The binder covers an arginine-rich surface of Pseudomonas RNA 2',3'-cyclic phosphodiesterase, where strands carrying aromatic side chains meet loops carrying many charged ones.

Target sequence: MTNDRLRLFFALPCPEPVTEALSAWCTANFPSGRPLHPADLHVTLAFLGNQPVESLPALTTLAAALPLPAFELELARTERWSDLLVLVTRQAPPALLEFQAELSNRLQAAGIAHEQRPYRPHLTLVRRLDETAAPASAPHVSWQVSEWGLYQSIERQPRYQRLAHWPAVSGRNSFSPD

The starting design is a 67-residue minibinder with three helices: QNILDFDVRNPEGFEKLVAYMKANNPKGYELIMGAYIKAPQGFDDEEDEDESPDAAVRRVIEKLAAQ

Folding the sequences together gives this model.
Amino acid sequence: MTNDRLRLFFALPCPEPVTEALSAWCTANFPSGRPLHPADLHVTLAFLGNQPVESLPALTTLAAALPLPAFELELARTERWSDLLVLVTRQAPPALLEFQAELSNRLQAAGIAHEQRPYRPHLTLVRRLDETAAPASAPHVSWQVSEWGLYQSIERQPRYQRLAHWPAVSGRNSFSPD
Amino acid sequence: QNILDFDVRNPEGFEKLVAYMKANNPKGYELIMGAYIKAPQGFDDEEDEDESPDAAVRRVIEKLAAQ
């Protein structure tokens, strides 16, 4: 048995066109901050903190049994959180909120420690923002969420390594009338 | 309103604190949200303390109340 621990979280990855657009925007607008590496851009679903490596089978089994719905995620409004610049939704998709709540319930039922305060979907764009930096006009990105994953934080860049991922499940096609 | 009275470990108490601070102390709101979120940010220029989000938020509101 090992005592090794991994710093884990569940998240939605960004598609490459979105990461490219957001990284270019950050570089143009905030030269004094630290933009996240493009591969590190994500929307956290649940932060698990330091978990024993032995937890991985339980975490992956739990996630495989929990279907993520397909939905569109739009991020279009910046907020400053301390020295972070984040991109937030104007209105969080109900499908995302319901999925995250069920994920949290299943983690709690499995006795897996995680953050349980109300979920606020966000994407961190820039860290270590100067106190006087003013937010520019917000970037606007939207994509069809098609997967989620389990990630490990590591001590190199890119900092977030994907350990496992699961596809979204299709609902009714949006081509249906009304 | 005494901000130390919000139970930040309780989801409803945290939401009440956040709403209060957003309306009455926007700088305090920014600090609280930053403390709440930093745990998933990982290893960033050796500032990666493993303080829980609850503890980080509590520390921030105690500091704000002392001002």

Nothing here is measured in a lab: structures and effects alike are computed predictions. Each mutant carries replacements in the binder and is compared with the reference, the best design so far.

## Mutant 1: neighboring aspartates

Problem: What do Asp44Gly and Asp45Glu do in the loop after helix 2?

Solution: The predicted effect is neutral, and the reference stays. Gly44 gives up a salt bridge to target Arg127, and Glu45 finds no lasting partner. Binder Lys38 also loses its bridge to target Asp83. The contacts do not explain why these losses cost so little.

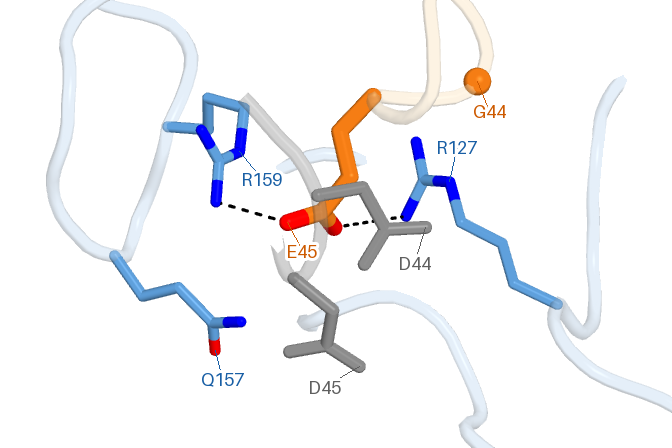
Asp44Gly and Asp45Glu near target Arg127 and Arg159, with old side chains in gray, new ones in orange and target residues in blue. These views use one predicted model apiece and draw its polar contacts as dashes; the text counts only contacts that most of the models share.

## Mutant 2: charges on two helices

Problem: How do Pro11Asp and Glu15Arg in helix 1 fare with Lys38Arg in helix 2?

Solution: They are predicted to impair binding. In the reference, binder Pro11 and Glu15 rest against target Pro118, while Glu15 and Lys38 pair with target Arg120 and Asp83, respectively. The mutant cannot be placed reliably, so repulsion between its Arg15 and target Arg120 is only a possibility.

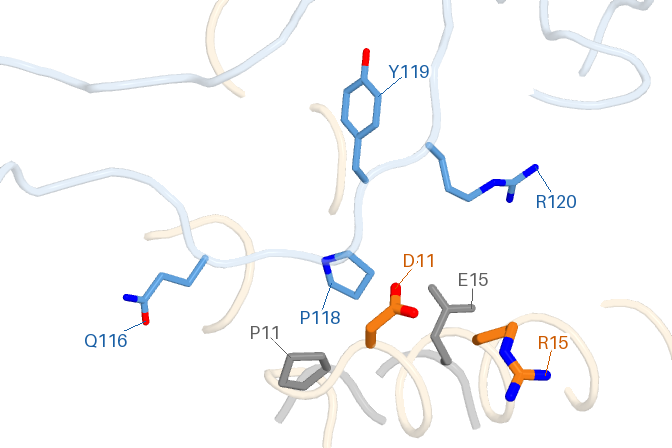
Pro11Asp and Glu15Arg, shown with target Gln116, Pro118 and Arg120.

## Mutant 3: redistributing acids

Problem: What follows from Pro40Glu in helix 2, Asp45Glu in the loop and Asp54Leu in helix 3?

Solution: The predicted effect is positive, and this mutant becomes the reference. Glu40 keeps proline's contact with target Phe47, reaches target Thr44 and takes over from Asp54 as the salt-bridge partner of target Arg117. Leu54 lies against target Glu115, and Glu45 pairs with target Arg127. The acids seem better placed for this basic surface, though no single replacement can be credited.

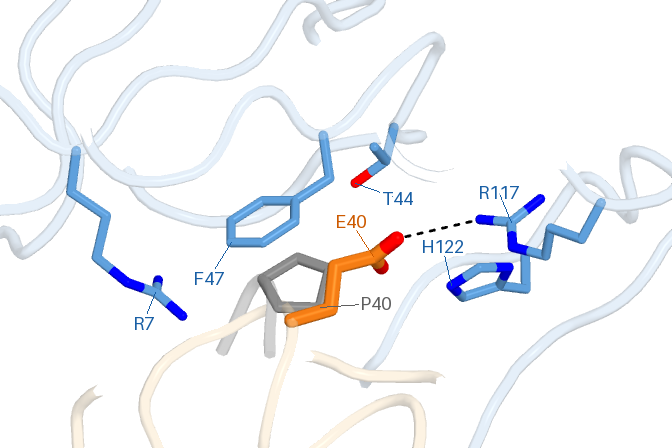
Pro40Glu among target Arg7, Thr44, Phe47 and Arg117.

## Mutant 4: larger nonpolar side chains

Problem: What happens with Val18Leu in helix 1 and Phe43Trp in the loop?

Solution: The pair is predicted to stabilize the complex and is carried forward. Val18 only grazes target Arg120, whereas Leu18 settles against target Pro118. Trp43 meets the same target residues as phenylalanine: Leu36, Leu84, Thr124 and Arg127. Either larger side chain may bury more surface.

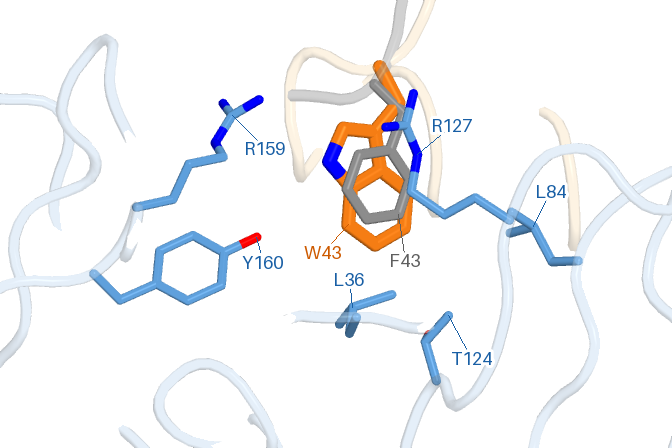
Phe43Trp beside target Leu36, Leu84, Thr124 and Arg127.

## Mutant 5: a hydroxyl and two alanines

Problem: How does the design respond to Phe14Tyr in helix 1 plus Met33Ala and Tyr36Ala in helix 2?

Solution: This mutant is expected to be a weaker binder. Tyr14 keeps target Pro118 but loses Arg117. Ala33 and Ala36 still touch target Trp81 and Arg117, respectively, but the hydrogen bond from Tyr36 to target Glu115 disappears. Binder Glu15 and Leu18 also leave target Pro118, suggesting a looser fit of helix 1.

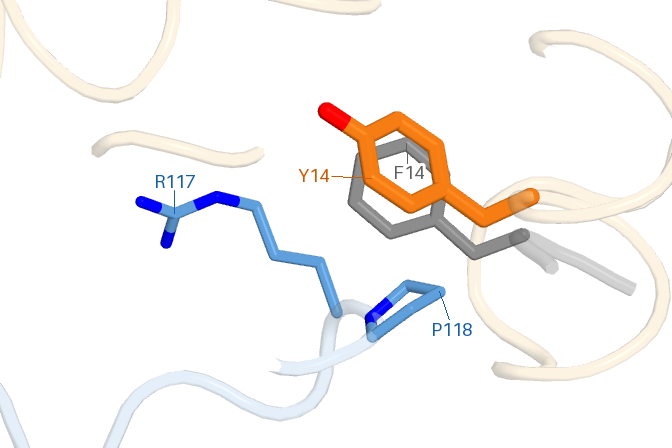
Phe14Tyr next to target Arg117 and Pro118.

## Mutant 6: positions 15 and 34

Problem: What is the effect of Glu15Ile in helix 1 with Gly34Ser in helix 2?

Solution: The predicted effect is strongly negative. Ile15 still touches target Pro118, and Ser34, like glycine, only brushes the target around Ser82. However, binder Glu30 and Lys38 both lose hydrogen bonds to that target serine. A side chain at 34 may hinder close approach, although Ile15 could also contribute.

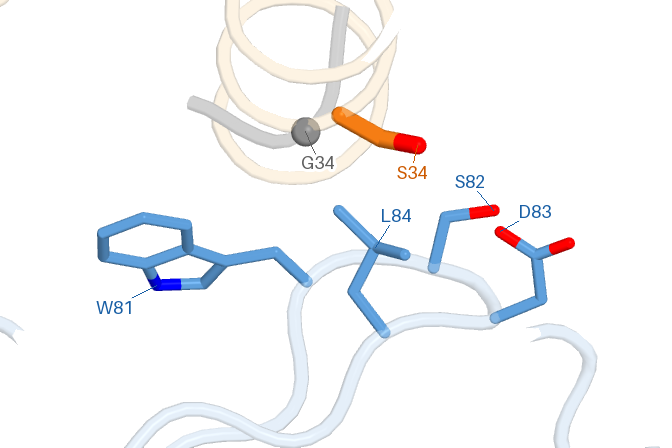
Gly34Ser facing target Trp81, Ser82, Asp83 and Leu84.

## Mutant 7: the end of helix 2

Problem: What do Ile37Met, Lys38Leu and Glu40Asp do together?

Solution: They are predicted to destabilize the complex greatly. Met37 retains isoleucine's partners, but nonpolar Leu38 cannot reproduce lysine's bonds to target Ser82 and Asp83. The shorter Asp40 still pairs with target Arg117, while trading Arg7 and Phe47 for other partners. The binder shifts, and helix 1 loses contacts with target Arg117 and Pro118.

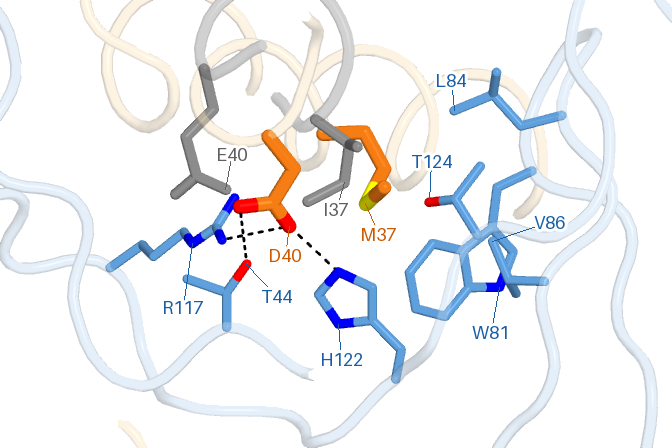
Ile37Met and Glu40Asp among target Thr44, Trp81, Arg117 and His122.

## Mutant 8: a ring and a lysine

Problem: How do Met33Phe and Ala39Lys in helix 2 compare with the reference?

Solution: A weaker binder is expected. Phe33 extends beyond target Trp81 to Arg117 and Arg120, and Lys39 preserves the backbone hydrogen bond to target Arg7. Yet binder Glu30 loses its hold on target Arg80 and Ser82. The ring may displace its neighbors, or the added positive charge may suit this basic surface poorly.

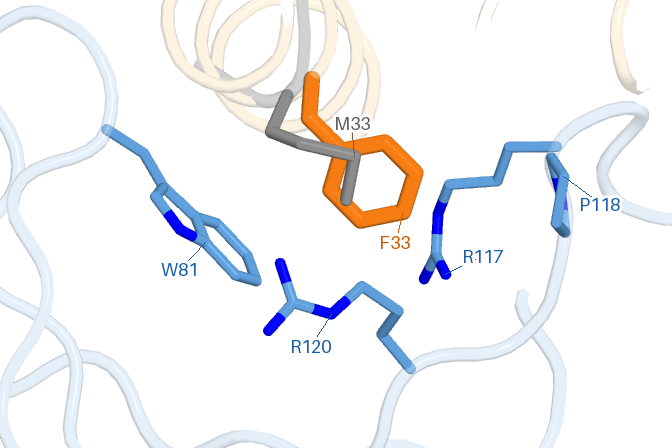
Met33Phe with target Trp81, Arg117 and Arg120.

## Mutant 9: relocating tryptophan

Problem: What comes of Ile37Trp in helix 2 with Trp43Phe and Glu45Asp in the loop?

Solution: The predicted effect is negative. Trp37 exchanges target Leu84 for Arg117, and the smaller Phe43 loses target Leu36 and Thr124. Asp45 adds a salt bridge to target Arg127 alongside the one to Arg128, apparently too little to offset the altered packing.

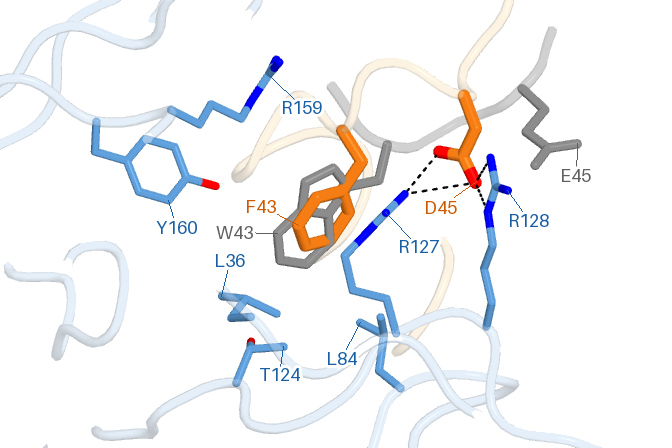
Trp43Phe and Glu45Asp near target Leu36, Leu84, Arg127 and Arg128.

## Mutant 10: positions 15, 40 and 41

Problem: What if Glu15Pro in helix 1 joins Glu40Asp and Gln41Leu in helix 2?

Solution: The combination is predicted to impair binding severely. In the reference, Glu15 touches target Pro118, Glu40 pairs with target Arg117, and Gln41 hydrogen-bonds to target Arg159 and Tyr160. No dependable arrangement emerges for the mutant, so its contacts cannot explain the result. Proline may distort helix 1.

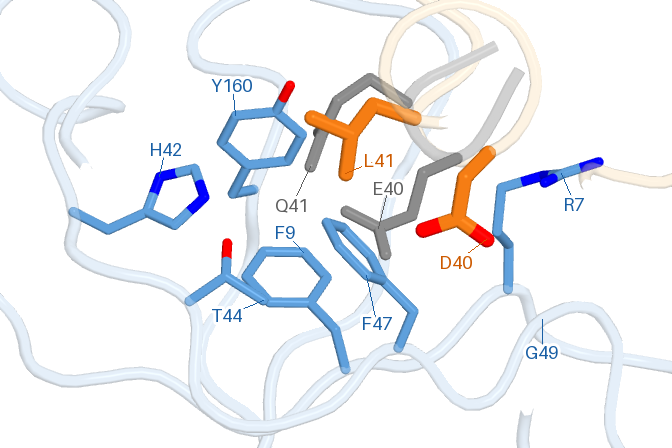
Gln41Leu and Glu40Asp, shown with target Arg7, Phe47 and Tyr160.

## Mutant 11: smaller side chains

Problem: How do Glu15Gly in helix 1 and Ile37Ala and Glu40Ala in helix 2 fare?

Solution: This is expected to be a much weaker binder. Gly15 leaves target Pro118, Ala37 loses target Leu84 and His122, and Ala40 loses the bonds to target Arg7 and Arg117. Trimming probably sacrifices both buried surface and charge pairing.

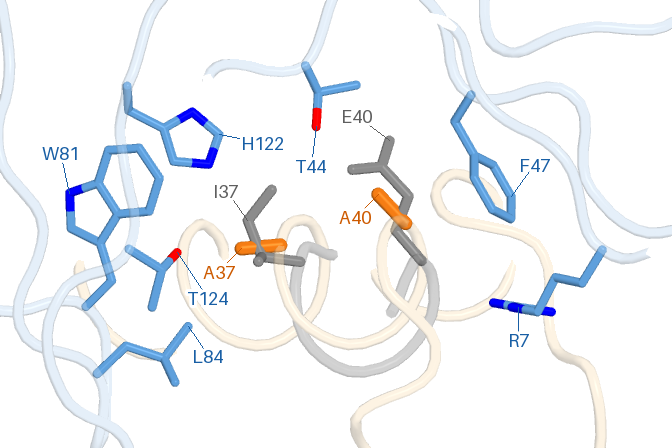
Ile37Ala and Glu40Ala opposite target Phe47, Trp81, Leu84 and His122.

## Mutant 12: revisiting 18 and 43

Problem: What happens with Leu18Ala in helix 1 and Trp43Tyr in the loop?

Solution: A large negative effect is predicted. Ala18 no longer reaches target Pro118, and Tyr43 holds on to target Arg127 but not Leu36, Leu84 or Thr124. As in mutant 4, nonpolar bulk appears useful at one or both positions.

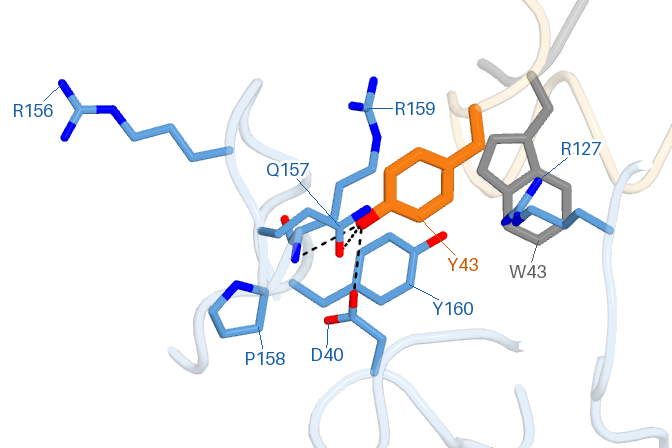
Trp43Tyr near target Arg127, Arg159 and Tyr160.

## Mutant 13: both ends of the loop

Problem: What results from Gln41Trp in helix 2, Ser52Lys in the loop and Pro53Asn in helix 3?

Solution: They are predicted to destabilize the complex markedly. Trp41 swaps glutamine's hydrogen bonds for contact with target Leu36, Thr124 and Arg127. Lys52 has no lasting partner, and Asn53 loses proline's seat on target Phe47 and Glu115. The binder moves, perhaps to accommodate the large ring, and helix 1 sheds contacts.

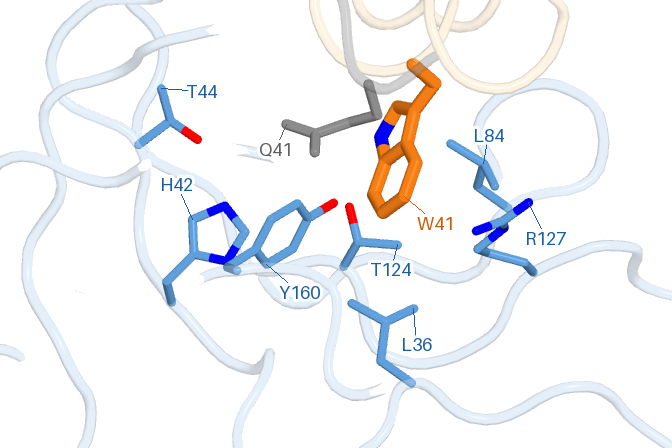
Gln41Trp among target Leu36, Thr124, Arg127 and Tyr160.

## Mutant 14: positions 14 and 33

Problem: What do Phe14Leu in helix 1 and Met33Gln in helix 2 change?

Solution: The pair is predicted to impair binding. Leu14 still meets target Arg117 and Pro118, and Gln33 still meets target Trp81, so the contacts offer no clear explanation. The original side chains may simply provide more nonpolar surface.

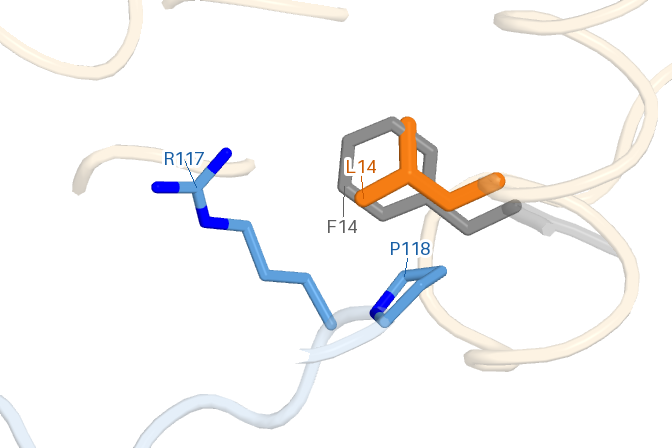
Phe14Leu beside target Arg117 and Pro118.

## Mutant 15: a more polar helix 2

Problem: How does the design respond to Tyr36Gln, Ile37Gln and Gln41Asp?

Solution: These replacements are predicted to improve binding, and all enter the reference. Gln36 hydrogen-bonds to target Arg117, where tyrosine bonds to target Glu115. Gln37 preserves isoleucine's contacts with target Trp81, Leu84 and His122 and adds a hydrogen bond to the histidine. Asp41 exchanges a hydrogen bond to target Tyr160 for a salt bridge to Arg127. Together, these polar matches seem to outweigh binder Trp43's loss of target Leu84 and Thr124.

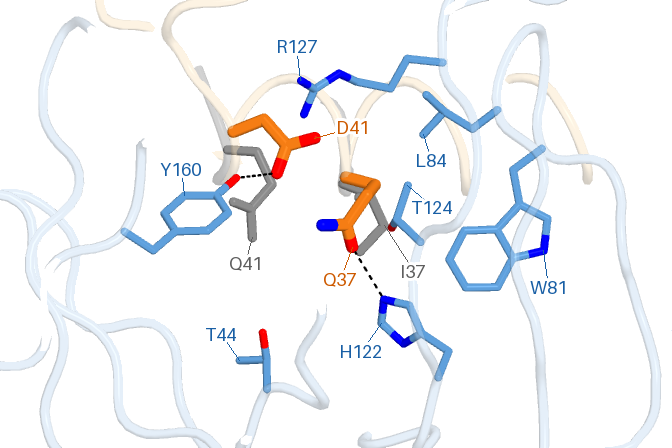
Ile37Gln and Gln41Asp with target Trp81, Leu84, His122 and Arg127.

## Mutant 16: scattered charges

Problem: What follows from Asp5Glu near the N-terminus, Glu15Asp in helix 1 and Glu62Arg in helix 3?

Solution: Predicted binding is essentially unchanged, so the reference stays. Positions 5 and 62 have no persistent target partner before or after. Asp15 keeps target Pro118 and gains a salt bridge to Arg120, without evident net benefit.

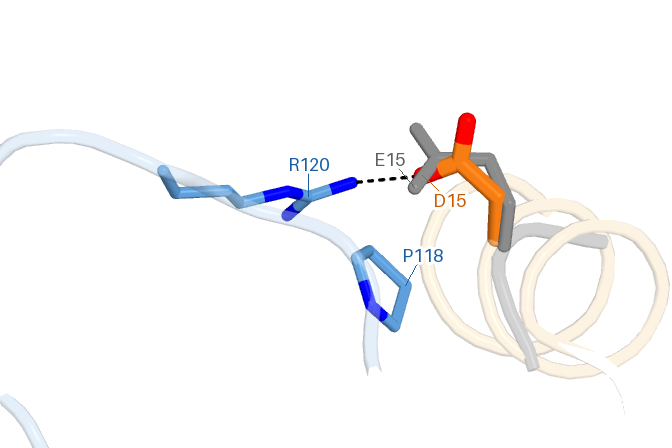
Glu15Asp next to target Pro118 and Arg120.

## Mutant 17: along helix 2

Problem: What is the effect of Met33Ile, Lys38His and Glu40Gln?

Solution: A far weaker binder is expected. Ile33 keeps target Trp81 and adds Arg120, but His38 makes only a hydrogen bond to target Asp83 in place of lysine's salt bridge. Gln40 retains target Phe47 while losing Arg7 and Arg117, and binder Gln36 also leaves Arg117. Removing the charge pairs is a plausible cause.

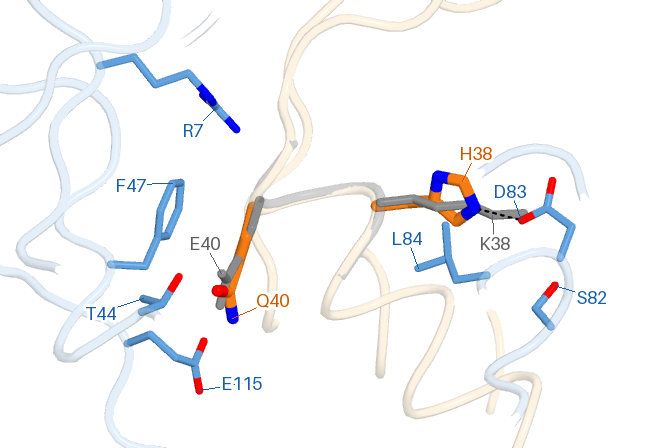
Glu40Gln and Lys38His near target Arg7, Phe47, Asp83 and Leu84.

## What this target wants

The best design is mutant 15, which includes the replacements of mutants 3 and 4 and is predicted to bind far better than the start.

Final sequence: QNILDFDVRNPEGFEKLLAYMKANNPKGYELIMGAQQKAEDGWDEEEDEDESPLAAVRRVIEKLAAQ

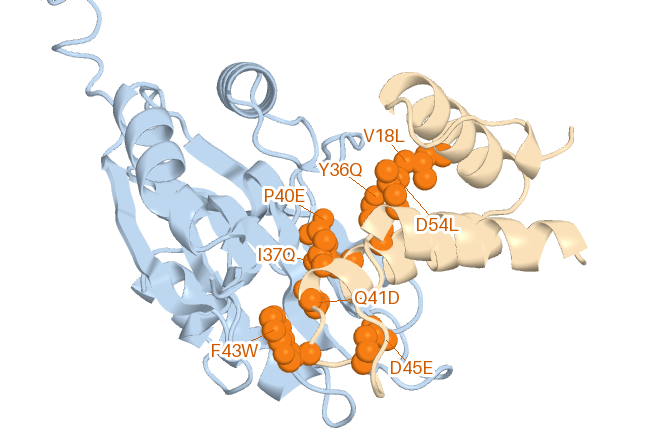
The final complex, with the target in pale blue, the binder in pale orange and side chains that differ from the start as orange spheres.

Because the replacements come in groups, preferences at single positions are inferences. The predictions favor an interface centered on helix 2, with complementary charges: binder Glu40 against target Arg117, Asp41 against target Arg127, and Lys38 against target Asp83. Glutamines at 36 and 37 combine packing with hydrogen bonds to target Arg117 and His122, while Met33 and a compact Gly34 suit the region around target Trp81.

Around this center, the predictions favor nonpolar binder side chains: Phe14 and Leu18 on target Pro118, Pro53 on target Phe47, and Leu54 along target Glu115 and Arg117. The loop's large Trp43 ends up against target Glu155 and Arg159, and binder position 15 appears to accept either acid.

They disfavor combinations that shorten or neutralize binder Glu40, replace Lys38, shrink Phe14, Leu18 or Trp43, or put bulky rings at 33, 37 or 41.